Fitting a minibinder to the thioester hydrolase YbgC

A phenylalanine offers its aromatic ring from one strand of the target, the acyl-CoA thioester hydrolase YbgC from Planctomycetota. The site around it mixes hydrophobic and charged side chains from strands, loops and helices. Nothing here rests on measured binding: every structure and outcome is a prediction.

The target sequence: MPADTLLHYSHEFRVAYHQTDGQRRVHHSNYLNFFEDARVEMLRAGGVRYKDVEDSGRLLVVTEMNVQYHAAAEFDDWLRLDVVVTEIRKVRLRHHYDVFRDQTLIASADSTIACVGADGRPKKLPAKFLDLAAHLDQA

The starting 74-residue minibinder: GIEVRWAPDGREVTIRARGVRLRDYGRAIESARAELLALMFERLGLAPNEVDLLPPEYDRRARVLIVTAAVAPN

Folding the sequences together gives this model.
């Protein structure tokens, strides 16, 4: 179902050398980049290009990110990032993220994202997102 | 409702949580994981780095969340 890929998505990737801080570990700040990449690719998989959202005058801004670090990841690790949309409102989204190396939980997170216009004021999410909200309420 | 079940070999423990709405998913997972780590410590004396927190299972329609911890292989 197309709507399912906009509600949850698995993003797999290999840790690049430049994502480590030379101490053999992924620097904690790079997880925010991994989360963003996963959100962008989840939208793409569901038929939504992030650039088209921006071209429509909508900016998706992270207003809160809570990250828990459970284990270290290193250069060349193959990671799976599971992202789940947990809430859709008119002008905000929430997600949960789990990062795994095999069965080992590396990190988990929750985010809140606001949709704003160029003037910084709240702006409604694209209709495709708002249509998905009914599925979350019914589930 | 929350149910805790240990595997017969005592090396895996599962929390089944009912009534978990998708909007509560993140909080429910983190709460379950904290409890699983506490259970592993209480019963087996394992530190968090000796425990694998396995990928969760969630049935959105049934609102059932299942989270499992297992003794990490070395």

Each mutant is built on the best design so far, the incumbent, and compared with it. Substitutions are always in the binder.

What does Arg18Thr/Glu30Asn do? Arg18 has no steady contact, while helical Glu30 hydrogen-bonds to target Ser108 and lies near the like charge of target Asp98.

Prediction: Binding is essentially unchanged, and the starting design stays. Asn30 hydrogen-bonds to target Asp110, but binder Arg60 and Arg63 lose target Ala139, so gains and losses may cancel.

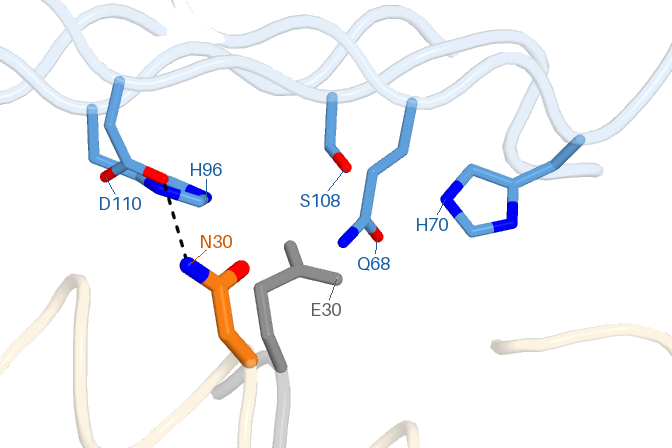
Glu30Asn near target Ser108 and Asp110, with the old side chain gray, the new one orange and target residues blue. Throughout, dashed lines are the polar contacts of just the one model drawn; some don't hold up in repeat predictions, and the text doesn't count them.

How does Leu22Phe/Glu30Val fare? Both sit in the binder's first helix, Leu22 against target Leu136 and Glu30 beside target Ser108.

Prediction: The pair greatly destabilizes the complex, leaving no reliable binding mode. The ring may be too bulky, or valine may suit a polar, helical position poorly.

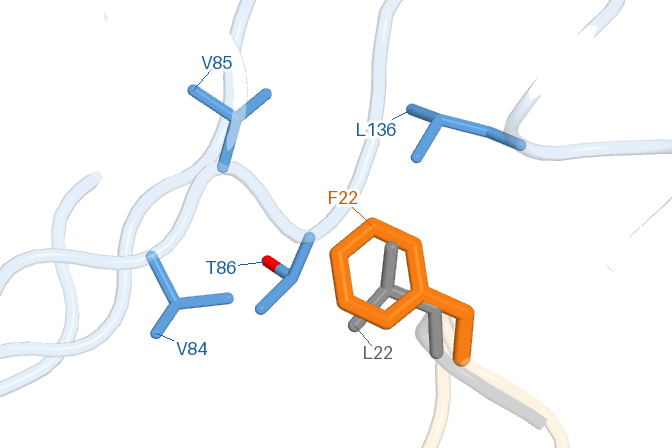
Leu22Phe overlaid on the incumbent's pose, with target Val84, Thr86 and Leu136.

What follows from Arg23Gln/Arg33Trp? In the same helix, Arg23 forms a salt bridge with target Asp137 and a backbone hydrogen bond with target Thr86. Arg33 pairs with target Asp98 and rests on target Leu105.

Prediction: Binding is much weaker, and the binder cannot be placed with confidence. Neither replacement can form a salt bridge, which may be the cost.

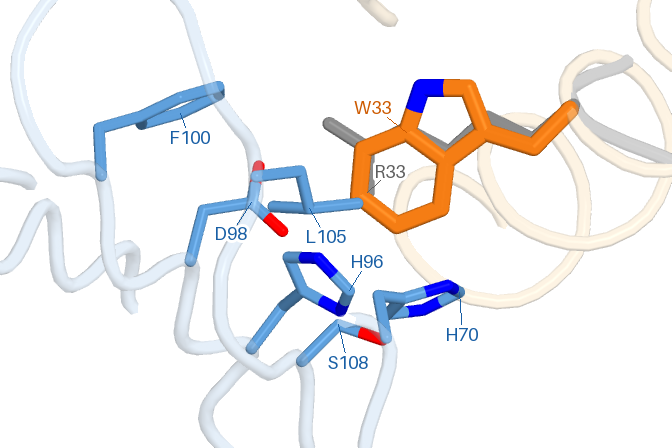
Arg33Trp overlaid on the incumbent's pose, with target Asp98, Phe100 and Leu105.

What about Glu30Pro/Arg33Pro? These neighbors on one helix face reach target Ser108 and Asp98, respectively.

Prediction: The complex is severely destabilized, with no dependable arrangement. Proline lacks the backbone hydrogen a helix needs, so the helix itself probably suffers.

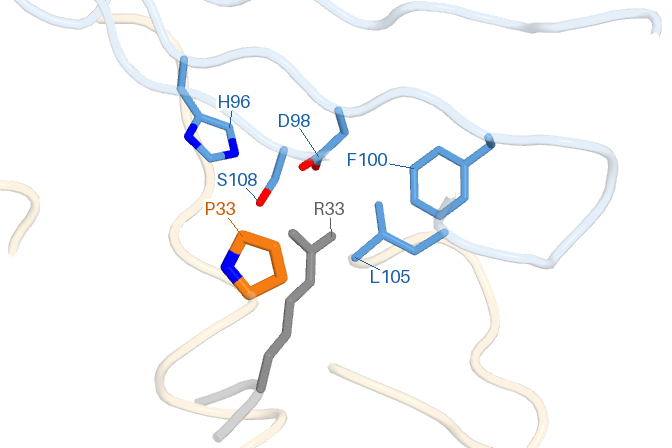
Arg33Pro overlaid on the incumbent's pose, with target Asp98 and Leu105.

What is the effect of Phe41Arg/Leu54Pro? Helical Phe41 makes no lasting target contact, and Leu54, in a loop, leans on target Gln103.

Prediction: Binding strengthens, and this mutant becomes the incumbent. Pro54 keeps the Gln103 contact, binder Pro55 gains target Arg80, and binder Arg60 leaves target Ala139. Proline may stiffen the loop in a useful shape, though Arg41, still away from the target, could also contribute.

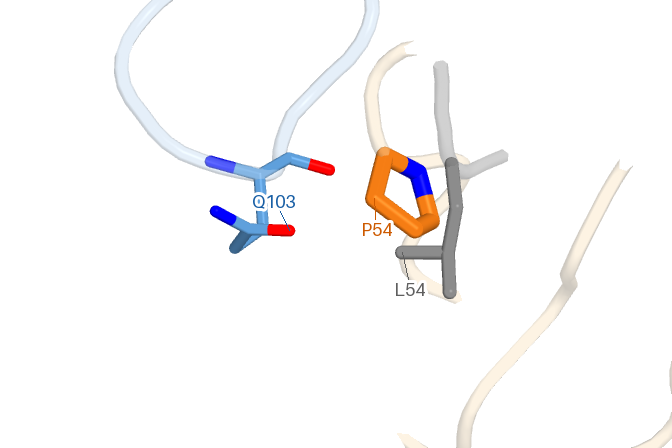
Leu54Pro beside target Gln103.

How does the complex respond to Arg23Glu/Tyr25Gln? Arg23 pairs with target Asp137 near the like-charged target Arg89, and helical Tyr25 lies across target Val84 and His96.

Prediction: The substitutions sharply weaken binding, and no convincing pose emerges. Glutamate could repel Asp137, while glutamine gives up the ring that covers the strands.

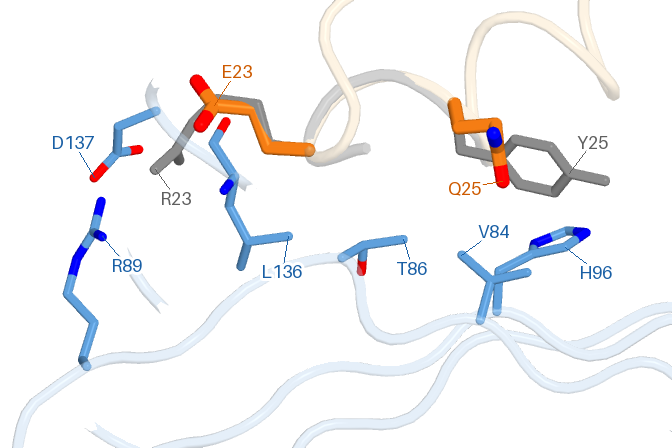
Arg23Glu/Tyr25Gln overlaid on the incumbent's pose, with target Val84, His96 and Asp137.

What happens with Arg23Ala/Glu30Gln? Arg23 has its salt bridge to target Asp137, while Glu30 now only grazes target His96.

Prediction: Stability is about the same, so the incumbent stays. Ala23 just brushes target Thr86, and Gln30 target Gln68. The salt bridge seems dispensable here, which turns suspicion toward the earlier Arg33Trp and Tyr25Gln.

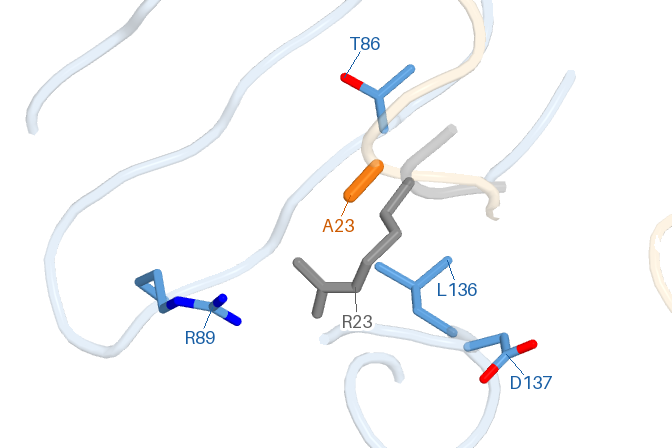
Arg23Ala with target Thr86, Arg89 and Asp137.

Where does Arg23Tyr/Arg33Lys lead? The arginines pair with target Asp137 and Asp98, respectively.

Prediction: Binding is far weaker, with no trustworthy pose. Lysine keeps the charge but may lack arginine's reach and hydrogen-bonding geometry; alternatively, tyrosine may crowd a position where alanine fits.

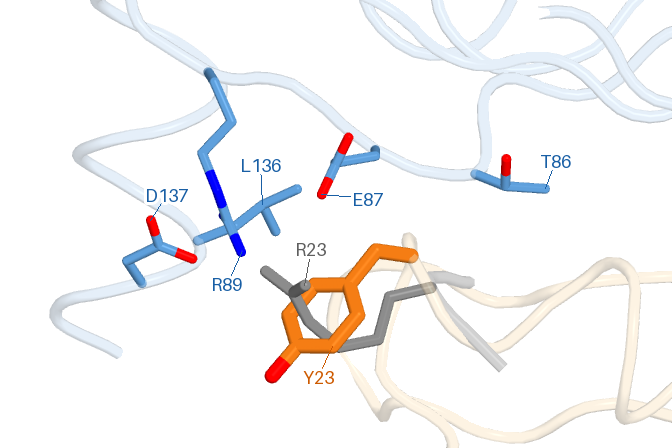
Arg23Tyr with target Thr86, Arg89 and Asp137.

What comes of Tyr25Asp/Arg33Trp? Tyr25 covers target Val84 and His96, and Arg33 meets target Asp98 and Leu105.

Prediction: A large destabilization leaves the binder's position unresolved. The likely cost is losing both aromatic packing and a salt bridge, in unknown shares.

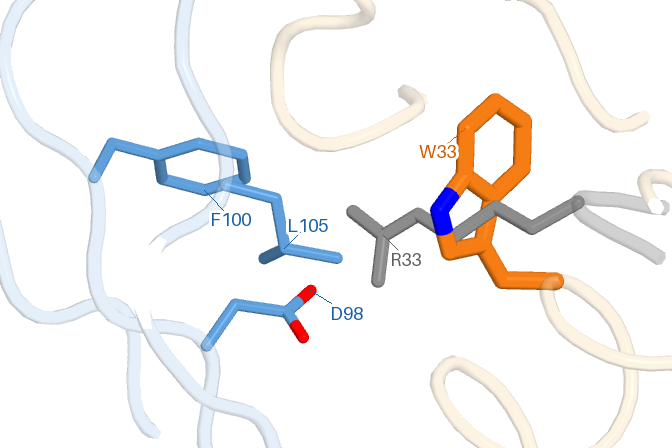
Arg33Trp overlaid on the incumbent's pose, with target Asp98, Phe100 and Leu105.

How does Tyr25Arg/Pro56Phe compare? Tyr25 rests on target Val84 and His96, and the loop residue Pro56 on target Phe100.

Prediction: Binding weakens greatly, and no pose is credible. Arginine may be a poor cover for valine, and phenylalanine may reshape the loop.

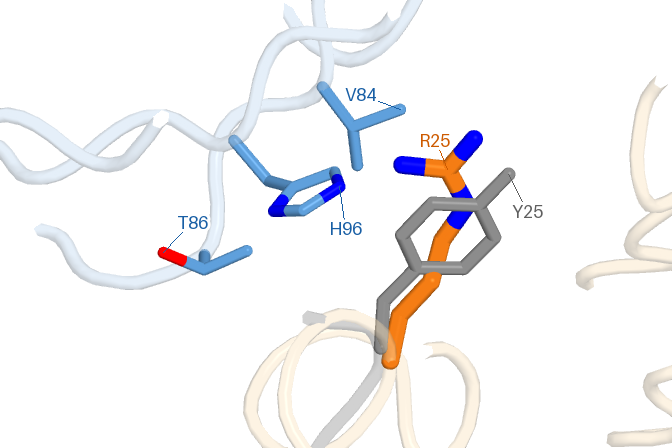
Tyr25Arg overlaid on the incumbent's pose, with target Val84, Thr86 and His96.

What does Gly1Ser/Ala72Arg bring? These residues lie at opposite ends of the binder, neither in steady contact with the target.

Prediction: The complex is more stable, and the mutant takes over as incumbent. Arg72 only skims target Thr104, Ser1 stays clear, and binder Arg63 loses target Ala139. The contacts do not explain the gain.

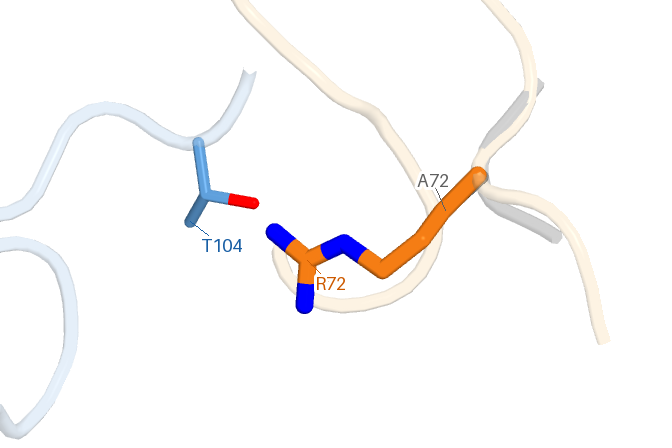
Ala72Arg near target Thr104.

What is the result of Ile2Arg/Arg5Glu? Both lie on the binder's first strand, without lasting target contacts.

Prediction: Binding is stronger, making this the new incumbent. Neither new residue engages the target, but binder Arg23 gains a backbone hydrogen bond to target Leu136, and binder Pro56 settles back on target Phe100. Any effect is presumably indirect.

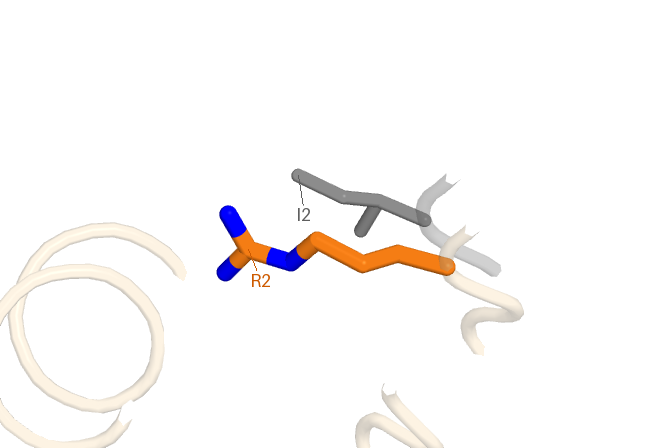
Ile2Arg, with no target residue close enough to be drawn.

What happens with Gly26Phe/Asp52Ala? Helical Gly26 lightly touches target Thr86 and His96. Asp52, in a loop, contacts target Gln103 and hydrogen-bonds to target Thr104.

Prediction: The pair strongly destabilizes the complex, and no reliable fit is found. There may be no room for a ring at position 26, and alanine cannot make the side-chain hydrogen bond.

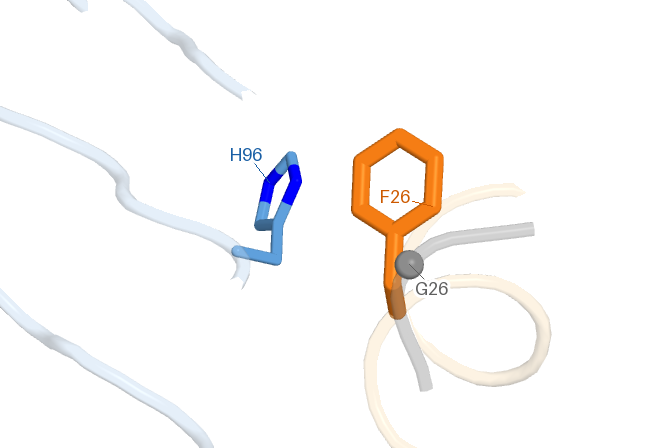
Gly26Phe beside target His96.

How does Pro56Trp/Arg60Ser fare? Pro56 sits against target Phe100, and Arg60, also in a loop, forms a salt bridge with target Asp4.

Prediction: Binding is much weaker. Trp56 reaches target Val84 and hydrogen-bonds to target Asp98, while Ser60 merely grazes target Met1. Binder Tyr25 loses Val84 and, like binder Ile29, target His96, suggesting that tryptophan displaces the helix.

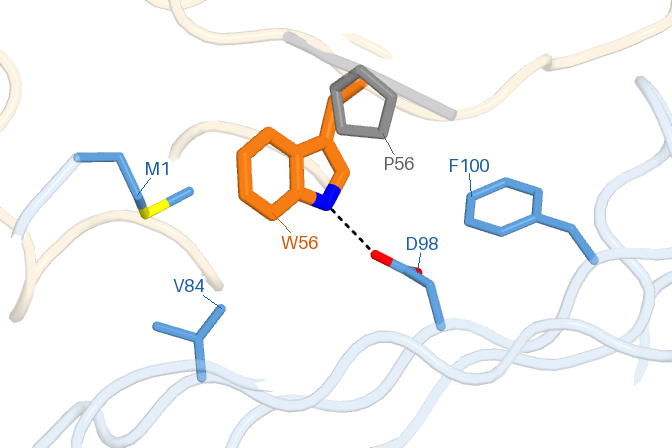
Pro56Trp with target Val84, Asp98 and Phe100.

What about Leu22Met/Arg72Trp? Leu22 nestles against target Leu7 and Leu136, and Arg72 skims target Thr104.

Prediction: The complex is less stable. Trp72 still hardly meets Thr104. Met22 keeps Leu136 and trades Leu7 for target Pro2, Val84 and Thr86. Binder Arg21 loses its salt bridge to target Asp137, and binder Arg23 moves its backbone bond from Leu136 to Thr86, so the helix end may have shifted unfavorably.

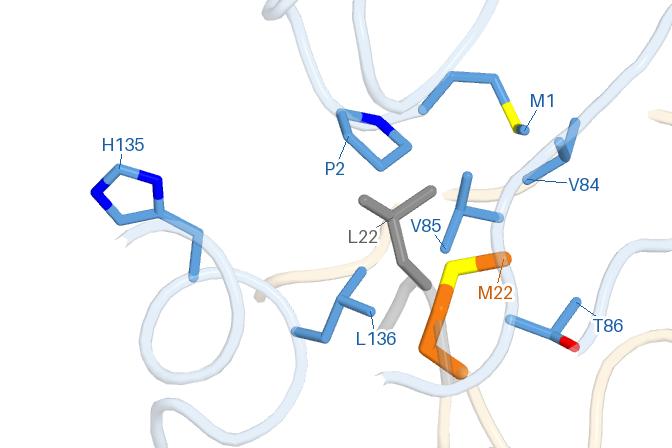
Leu22Met with target Pro2, Val84, Thr86 and Leu136.

What does Glu30Gln/Pro55Arg do? Glu30 lies near the like charge of target Asp110, and Pro55 fits against target Arg80 and Phe100.

Prediction: Binding weakens substantially. Gln30 touches target Gln68. Arg55 keeps proline's partners, hydrogen-bonds to target Ser10 and pairs with target Asp82, but brings positive charge close to Arg80. Binder Arg21 loses target Asp137, and binder Leu22 loses target Leu7. Since Glu30Gln was tolerated alongside Arg23Ala, Arg55 is the likelier cause.

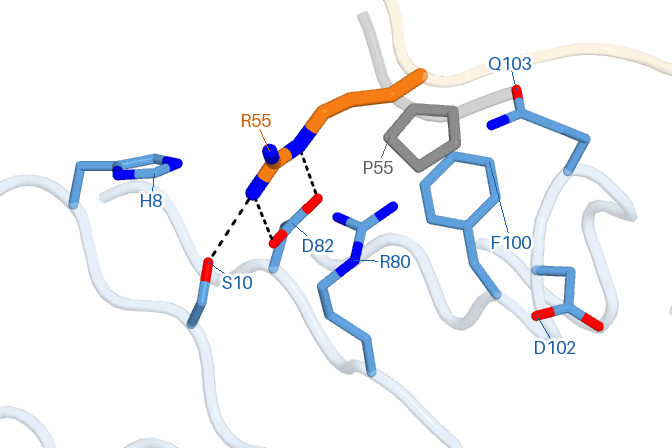
Pro55Arg with target Ser10, Arg80, Asp82 and Phe100.

What follows from Pro55Val/Arg72Tyr? Pro55 contacts target Arg80 and Phe100, while Arg72 only brushes target Thr104.

Prediction: The complex is greatly destabilized and has no well-defined pose. Valine, like arginine, lacks proline's backbone constraint, which may matter here, though Tyr72 could share the blame.

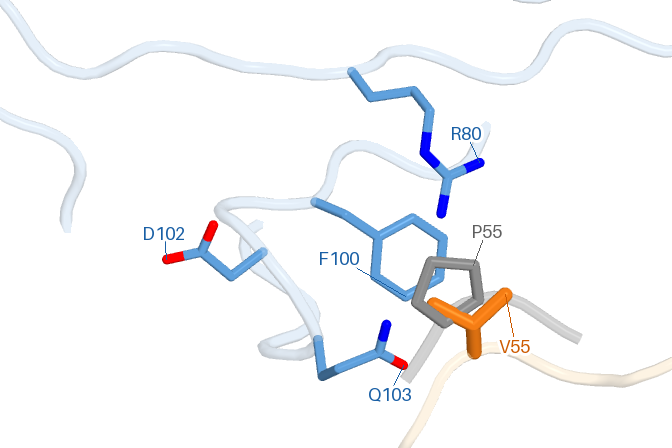
Pro55Val with target Arg80, Phe100 and Gln103.

The best design carries Phe41Arg/Leu54Pro, Gly1Ser/Ala72Arg and Ile2Arg/Arg5Glu. Its predicted binding is far stronger than at the start, and its interface is modelled with confidence.

Its sequence: SREVEWAPDGREVTIRARGVRLRDYGRAIESARAELLALMRERLGLAPNEVDLPPPEYDRRARVLIVTAAVRPN

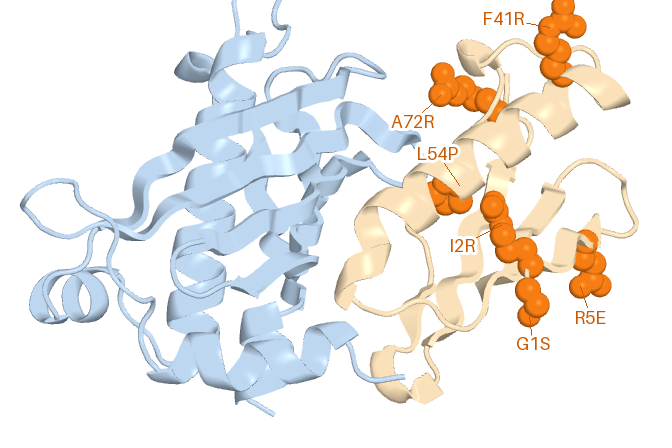
The final complex, target pale blue and binder pale orange, with side chains that differ from the start as orange spheres.

What does this target want? Because substitutions came in pairs, lessons about single positions are inferences. On the binder's helix, the predictions favor leucine at 22 against target Leu7 and Leu136, an aromatic ring at 25 over target Val84 and His96, little bulk at 26, and arginine at 33 for target Asp98. Binder Arg21 and Arg23 pair with target Asp137, although position 23 can accept alanine, and position 30 tolerates polar amides.

In the binder's loop, they favor Asp52 bonding to target Thr104 and prolines at 54 to 56 along target Gln103, Arg80 and Phe100, with Arg60 further on reaching target Asp4. They disfavor proline within the helix, polar or charged replacements for Tyr25, and larger side chains at 55 and 56, even ones that add contacts. The predicted gains come from keeping this core and changing residues at its edge or away from the target.